Designing a helical minibinder for a Rieske domain

How can a small helical protein grip a surface made largely of loops, where charged side chains lie among aromatic rings and exposed backbone? Burying nonpolar surface helps, but polar groups that give up their water need new partners. The target here is a putative Rieske (2Fe-2S) domain protein from Nitrososphaerota, and the binder has 63 residues, with two helices facing the site.

Target sequence: MNDGYYRPVCRSDELKDDSMRVFRVDSTDVLVGRRNGKLFACNNSCPHRGASLSKGEFKDDNIVCYMHGYEYNVFTGKLENMKSWKKEETWVEQNPEWRKSGDLVLYEIKEHGGTVYVRL

Starting binder: QGRFSGLFTRENVEIWKRRLERLDKLIVEMGNKADSKKEREKVLELHDIWYEIASEVLEFEKQ

Predicted starting complex, target first:
Amino acid sequence: MNDGYYRPVCRSDELKDDSMRVFRVDSTDVLVGRRNGKLFACNNSCPHRGASLSKGEFKDDNIVCYMHGYEYNVFTGKLENMKSWKKEETWVEQNPEWRKSGDLVLYEIKEHGGTVYVRL
Amino acid sequence: QGRFSGLFTRENVEIWKRRLERLDKLIVEMGNKADSKKEREKVLELHDIWYEIASEVLEFEKQ
């Protein structure tokens, strides 16, 4: 259970629908976005191998990591797709340690008084 | 027969696997620092080559 404090990250109108931005909160890079009107916040580092998720794209409620093509639901955090982009038949894709990924690390997020807040 | 097939021998393939593992990490780091469309496209081109080499390692090991 996290009893920490909400930190302001931006004004509500700075975060357009279907967009995302990275904010430094304490010592963590946090990806903050709005998708179909709903806010989300997660660690910006892709759980697979550390690529910046902010460089990815939305696909439905998932973020697609641009480096290896893994997909994660931005609201539940769940890993939804762990196939590599171009070659599922590489030696690395036969290696469970290379393929391994956790879910997104989600953070609490809220909107109040025209400001977006995140709690790690 | 791939364009990198001549790189591998029974004696060196595990070394190449370690090199490729490290190169994947370096390519991720380069991508994280790419600030322009042109830089990003170069990183992804390098990553495509990396995938090709990784595929040929698997082909070598099947023999």

All structures and outcomes here come from computation, not from experiment. Every mutation is in the binder, and each mutant is made from and compared with the current lead, initially the starting binder.

What does A54I do in the second helix?

Result: It is predicted to be damaging. Ala54 rests against the target's Thr90 and Trp91 and shares a backbone hydrogen bond with Trp91, whereas isoleucine finds no lasting contact. The branched side chain may be too bulky for so close an approach.

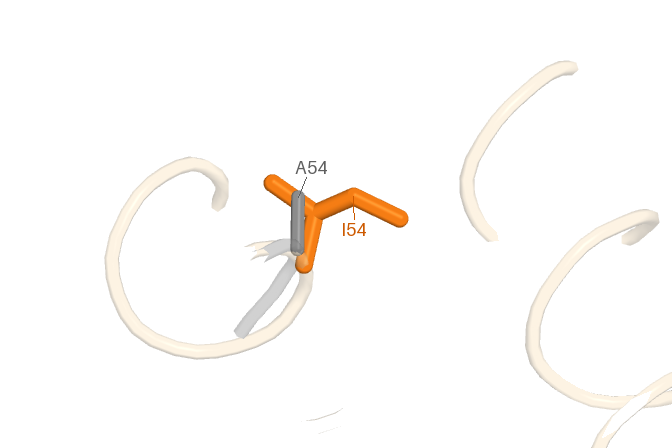
A54I, with the old side chain gray and the new one orange; target residues, blue in these close-ups, are too distant to appear here. The close-ups each come from a single predicted structure, whose polar contacts are dashed; a bond that most other predictions lack is treated as absent in the text.

How does D24H/N32H/L44W fare?

Result: This mutant is far less likely to bind, by the model, and has no reliable placement. In the lead, Asp24 forms a salt bridge with the target's Arg49, Asn32 hydrogen-bonds to the target backbone at Gly50 and Ser52, and Leu44 lies against the target's Tyr66. Three larger rings could disrupt this fit, but their effects cannot be separated.

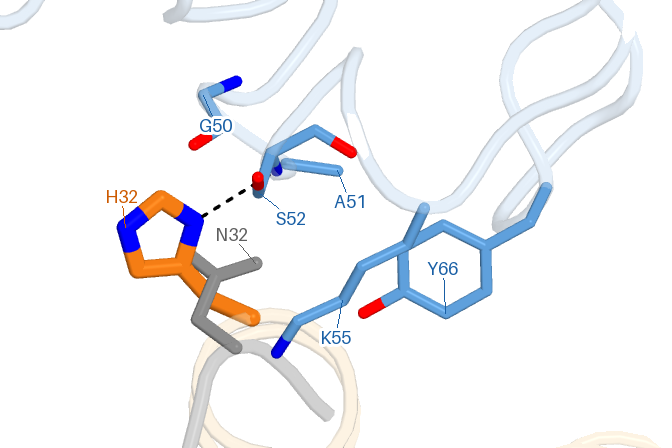
N32H beside the target's Gly50, Ala51, Ser52, Lys55 and Tyr66.

What follows from I27Y/H47E/Y51D, spread over both helices?

Result: The mutant comes out ahead in the prediction and becomes the current lead. The binder shifts, and Tyr27 only grazes the target's Met67, which isoleucine lay against. Glu47 gives up histidine's contacts with Met67, still hydrogen-bonds to the target's His68 and adds a salt bridge to its Lys86. Tyr51 contacted the target's Ser84 and Lys87; Asp51 instead hydrogen-bonds to the backbone of Trp91 and Val92. Carboxylates plausibly suit both the lysine and the backbone NH groups, though the gain belongs to the trio.

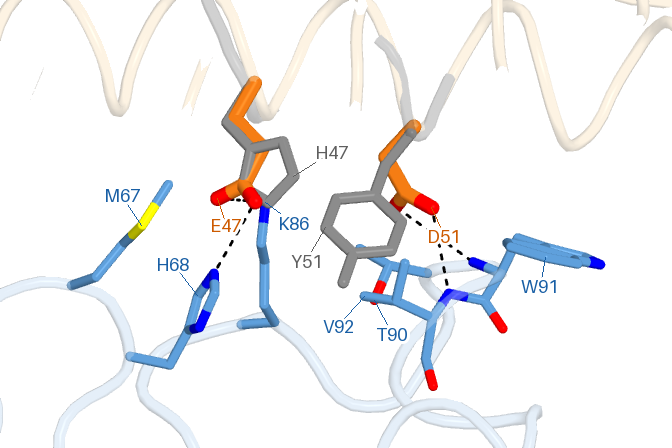
Y51D and H47E with the target's Met67, His68, Lys86, Thr90, Trp91 and Val92.

How does Y27G/R40M/L44N compare?

Result: It falls behind in the prediction. Met40 keeps arginine's contact with the target's Tyr66 and removes a positive charge near the target's Lys55. However, Asn44 loses leucine's hold on the target's Met67, which Gly27, like tyrosine, only brushes. Lost nonpolar contact, and perhaps glycine's poor helix propensity, may outweigh any relief of repulsion.

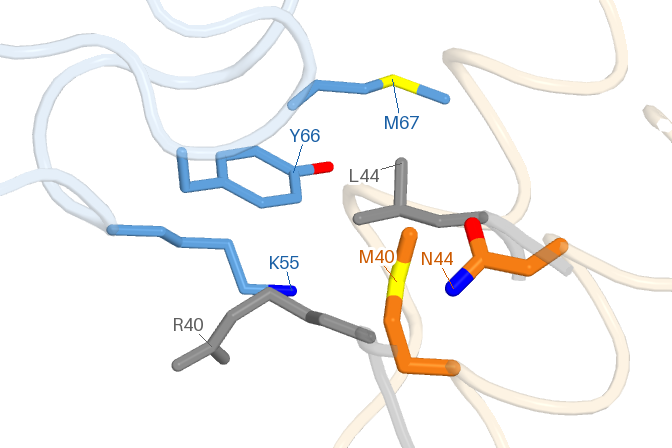
R40M and L44N near the target's Lys55, Tyr66 and Met67.

What is the effect of V28F/E47A?

Result: It is predicted to be severely damaging, leaving no trustworthy binding pose. Val28 fits against the target's Gly50 and Met67, where phenylalanine may lack room. Alanine cannot reproduce the bonds from Glu47 to the target's His68 and Lys86. Either mutation could be responsible.

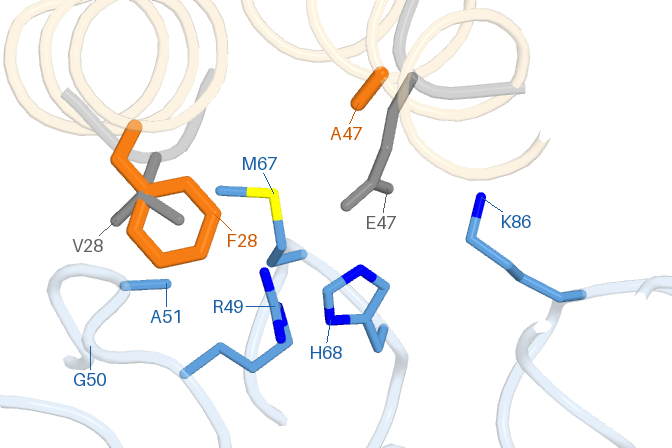
V28F and E47A amid the target's Arg49, Gly50, Ala51, Met67, His68 and Lys86.

What happens with two serines, A34S/L58S?

Result: The pair is predicted to be advantageous and is carried forward. In the binder's loop, Ala34 hardly reaches the target's Lys55, while Ser34 makes a backbone hydrogen bond to it. Ser58 retains little of leucine's contact with the target's Trp91, and the binder's Tyr27 now settles against the target's Met67. A better seated loop may help, but neither serine is tested alone.

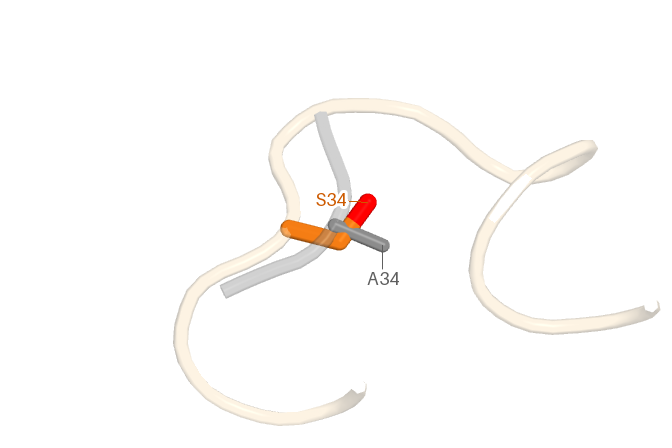
A34S, with no target residue near enough to be drawn.

Where does D24E, one methylene longer, stand?

Result: It is more likely to bind, by the model, and takes over as the current lead. Both acids form a salt bridge with the target's Arg49, so the contacts do not explain the gain. Glutamate's longer reach or greater helix propensity may contribute.

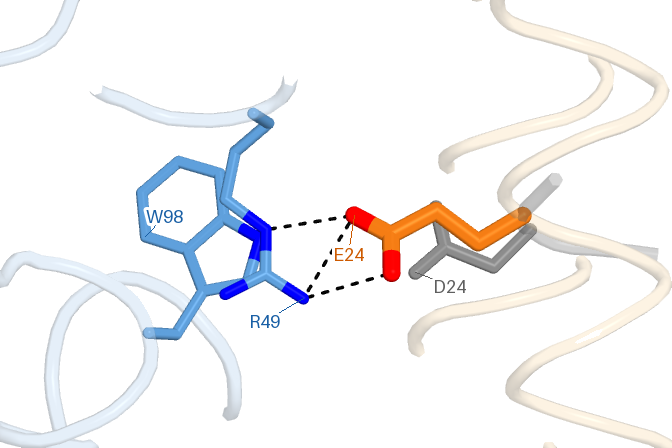
D24E with the target's Arg49 and Trp98.

What does D51Y, restoring the starting residue, do?

Result: It comes out far behind in the prediction. Asp51 nestles against the target's Thr90, Trp91 and Val92, hydrogen-bonding to the backbone of the latter two. Tyrosine instead meets the target's Lys86 and Glu93, and the binder shifts. This lone reversal suggests that a compact hydrogen-bond acceptor suits this stretch of backbone much better than a large ring.

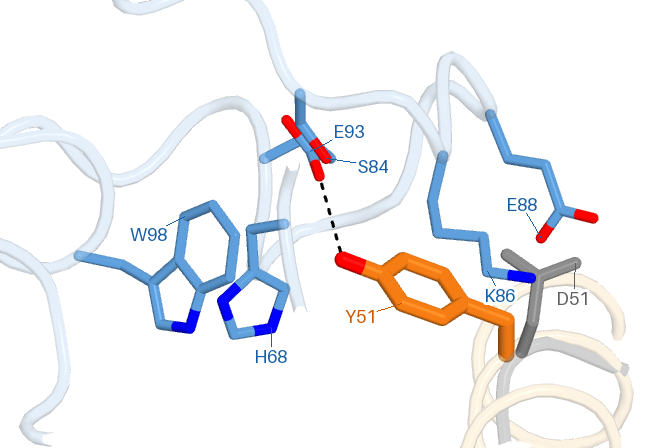
D51Y among the target's His68, Ser84, Lys86, Glu88, Glu93 and Trp98.

And E24D/R40L/V57F?

Result: The combination is predicted to be strongly damaging. Asp24 keeps the salt bridge to the target's Arg49 and adds a hydrogen bond to its Trp98. Leu40 retains contact with the target's Tyr66 but not Lys55, and neither residue at binder position 57 holds the target steadily. The binder's Trp50 also loses the target's Trp91 and Val92. Undoing D24E probably costs something, but the other mutations may share the blame.

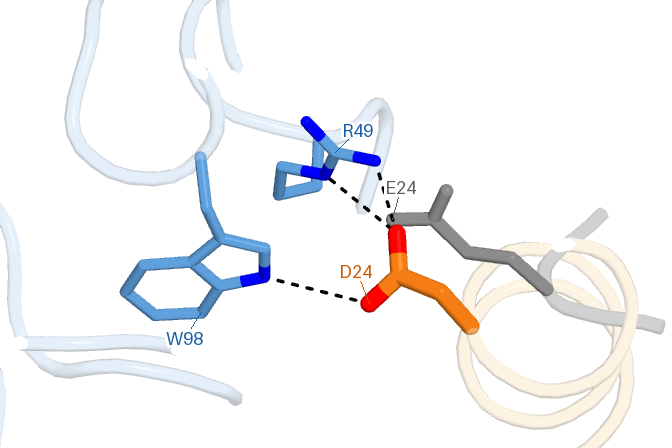
E24D next to the target's Arg49 and Trp98.

How does the model judge E24S/L44V/E47L?

Result: It rates this mutant less likely to bind. Ser24 reduces the salt bridge with the target's Arg49 to a hydrogen bond. Val44 still touches the target's Met67 and adds His68, while Leu47 trades glutamate's bonds to His68 and Lys86 for contact with Met67. The binder shifts and forms other salt bridges, which apparently do not make up for those lost.

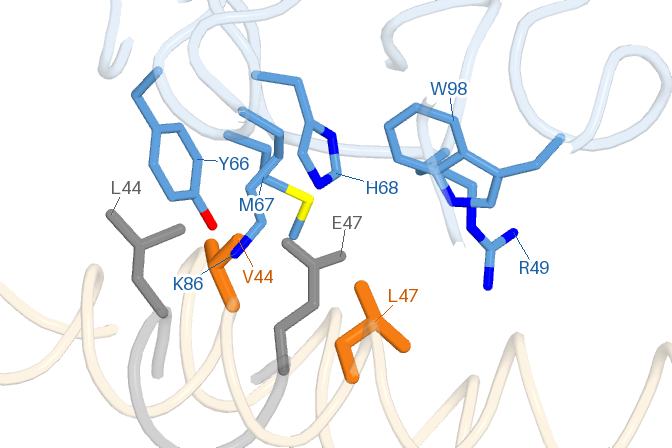
E47L and L44V with the target's Arg49, Tyr66, Met67, His68 and Lys86.

Where does D48E, one methylene longer, stand?

Result: It is far less likely to bind, by the model. Asp48 pairs with the target's Lys86, but Glu48 has no steady partner, and the binder's Glu47 stops resting on the target's His68. The charge is unchanged, so geometry seems to matter: the lengthening favored at position 24 does not transfer here.

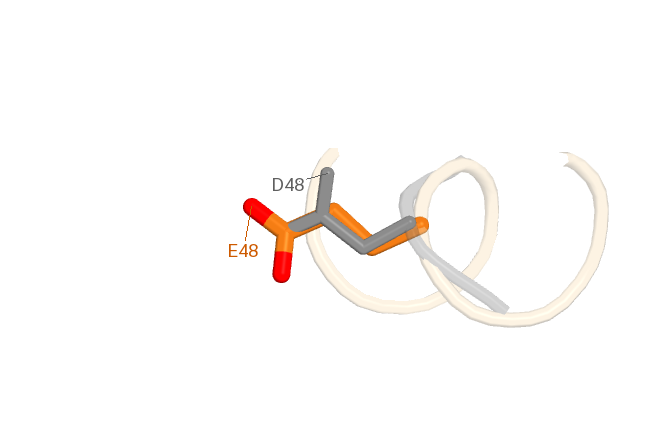
D48E, with no target residue close enough to show.

What comes of G31V/N32F at the end of the first helix?

Result: The pair is predicted to be highly damaging, and no dependable pose emerges. Gly31 lies just within reach of the target's Lys55 and Tyr66, and valine may crowd them. Asn32 hydrogen-bonds to the target's Tyr66 and the backbone of Gly50 and Ser52, which a phenyl ring cannot do. The two effects are not separated.

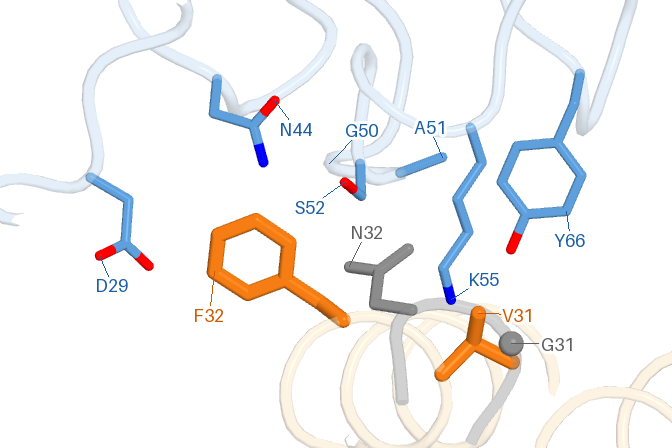
N32F and G31V near the target's Gly50, Ala51, Ser52, Lys55 and Tyr66.

What does E47G do on its own?

Result: It lands far behind in the prediction. Glutamate's hydrogen bond to the target's His68 and salt bridge to Lys86 disappear, leaving only a faint touch on Lys86. The binder's Asp51 picks up that lysine but loses its hydrogen bond to the target's Trp91 backbone. Glu47 appears to hold its neighbors in place, though glycine may also weaken the helix.

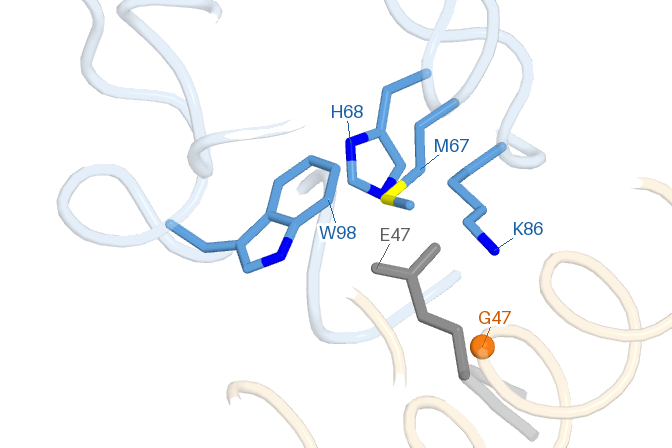
E47G with the target's Met67, His68, Lys86 and Trp98.

How does L44A fare?

Result: It is predicted to be very damaging. Leu44 leans on the target's Met67, whereas alanine makes no stable contact and the binder moves. Together with the asparagine and valine variants, this suggests that reaching the methionine takes a nonpolar side chain of sufficient size.

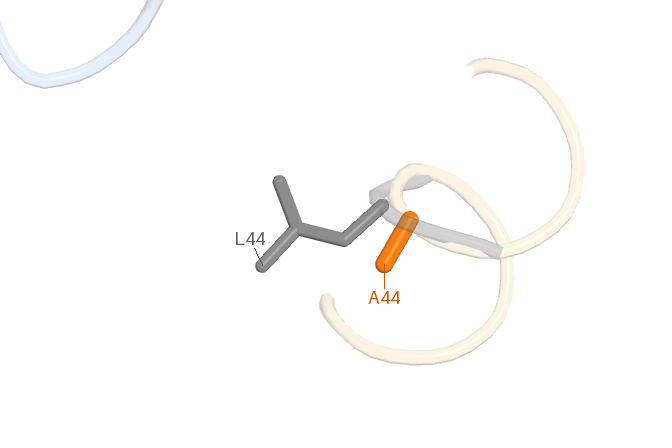
L44A, with no target residue within drawing distance.

What about Y27H, one aromatic ring for another?

Result: Binding becomes much less likely, by the model. Tyr27 presses against the target's Met67, but histidine only skims it, and the binder's Trp50 loses the target's Trp91 and Val92. The smaller, more polar ring may cover methionine poorly, although that does not readily explain the distant losses.

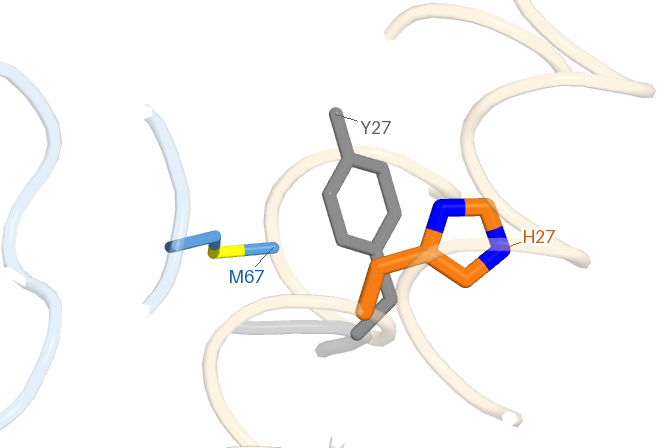
Y27H beside the target's Met67.

What is the outcome of G31F/E47I/A54E?

Result: The mutant trails far behind in the prediction. Phe31 reaches the target's Ala51, Lys55, Tyr66 and Met67, much more than glycine does. Ile47 exchanges glutamate's polar bonds for contact with Met67, while Glu54 keeps alanine's contact with the target's Trp91 and pairs with Lys86. The binder shifts, and its Leu44 leaves Met67. The new contacts seem to come at the expense of the established fit.

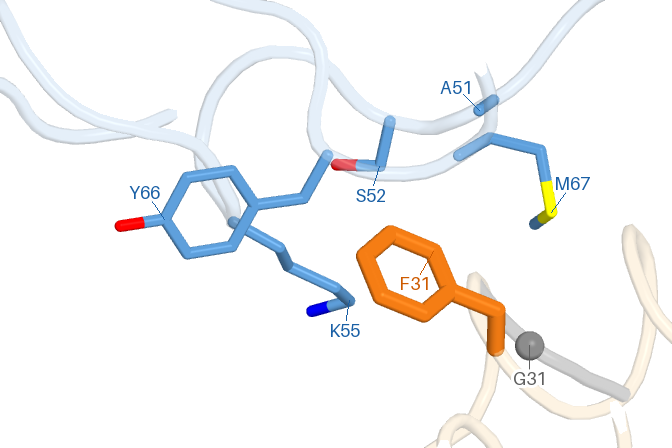
G31F against the target's Ala51, Ser52, Lys55, Tyr66 and Met67.

What does E24A/V43I do?

Result: It is predicted to be severely damaging, with no credible placement of the binder. Alanine removes the salt bridge from Glu24 to the target's Arg49, while isoleucine enlarges Val43, which scarcely meets the target's Met67. The lost charge is a plausible cause, but it is not isolated.

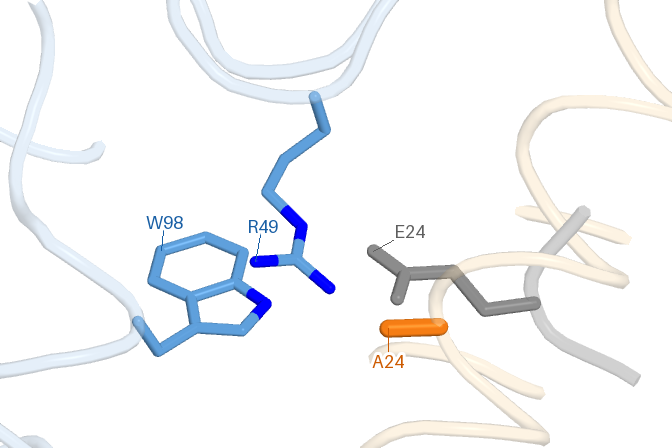
E24A with the target's Arg49 and Trp98.

The best design overall carries D24E/I27Y/A34S/H47E/Y51D/L58S. It comes out far ahead of the starting binder in the prediction, with a confidently modelled interface.

Final binder: QGRFSGLFTRENVEIWKRRLERLEKLYVEMGNKSDSKKEREKVLELEDIWDEIASEVSEFEKQ

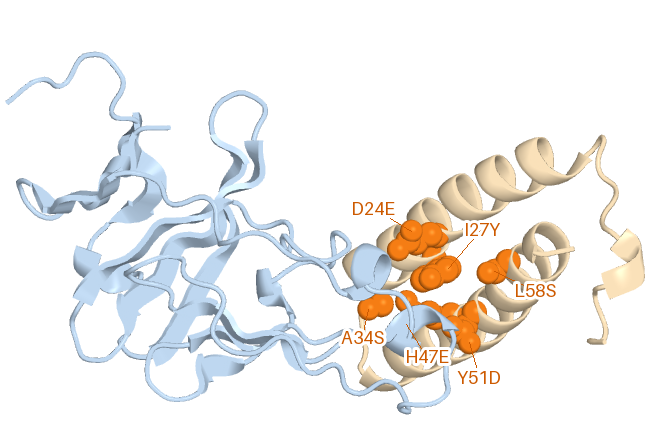
The whole final complex, with the target pale blue, the binder pale orange and side chains that differ from the start as orange spheres.

What does this target want from a binder? The predictions favor acids of particular lengths: Glu24 for the target's Arg49, Glu47 for its His68 and Lys86, Asp48 for Lys86, and Asp51 for the backbone of Trp91 and Val92. They also favor nonpolar cover for the target's Met67, supplied by the binder's Tyr27, Val28 and Leu44. The binder's Trp50 and small Ala54 lie against the target's Trp91.

At the end of the first helix, the favored design keeps Gly31, uses Asn32 to hydrogen-bond to the target's Gly50, Ser52 and Tyr66, and has Ser34 beside the target's Lys55, though these preferences rest on combined mutations. The predictions argue against removing the acids at binder positions 24 and 47, lengthening Asp48, trimming Leu44 to alanine, replacing Tyr27 with histidine, and adding bulk at 51 or 54.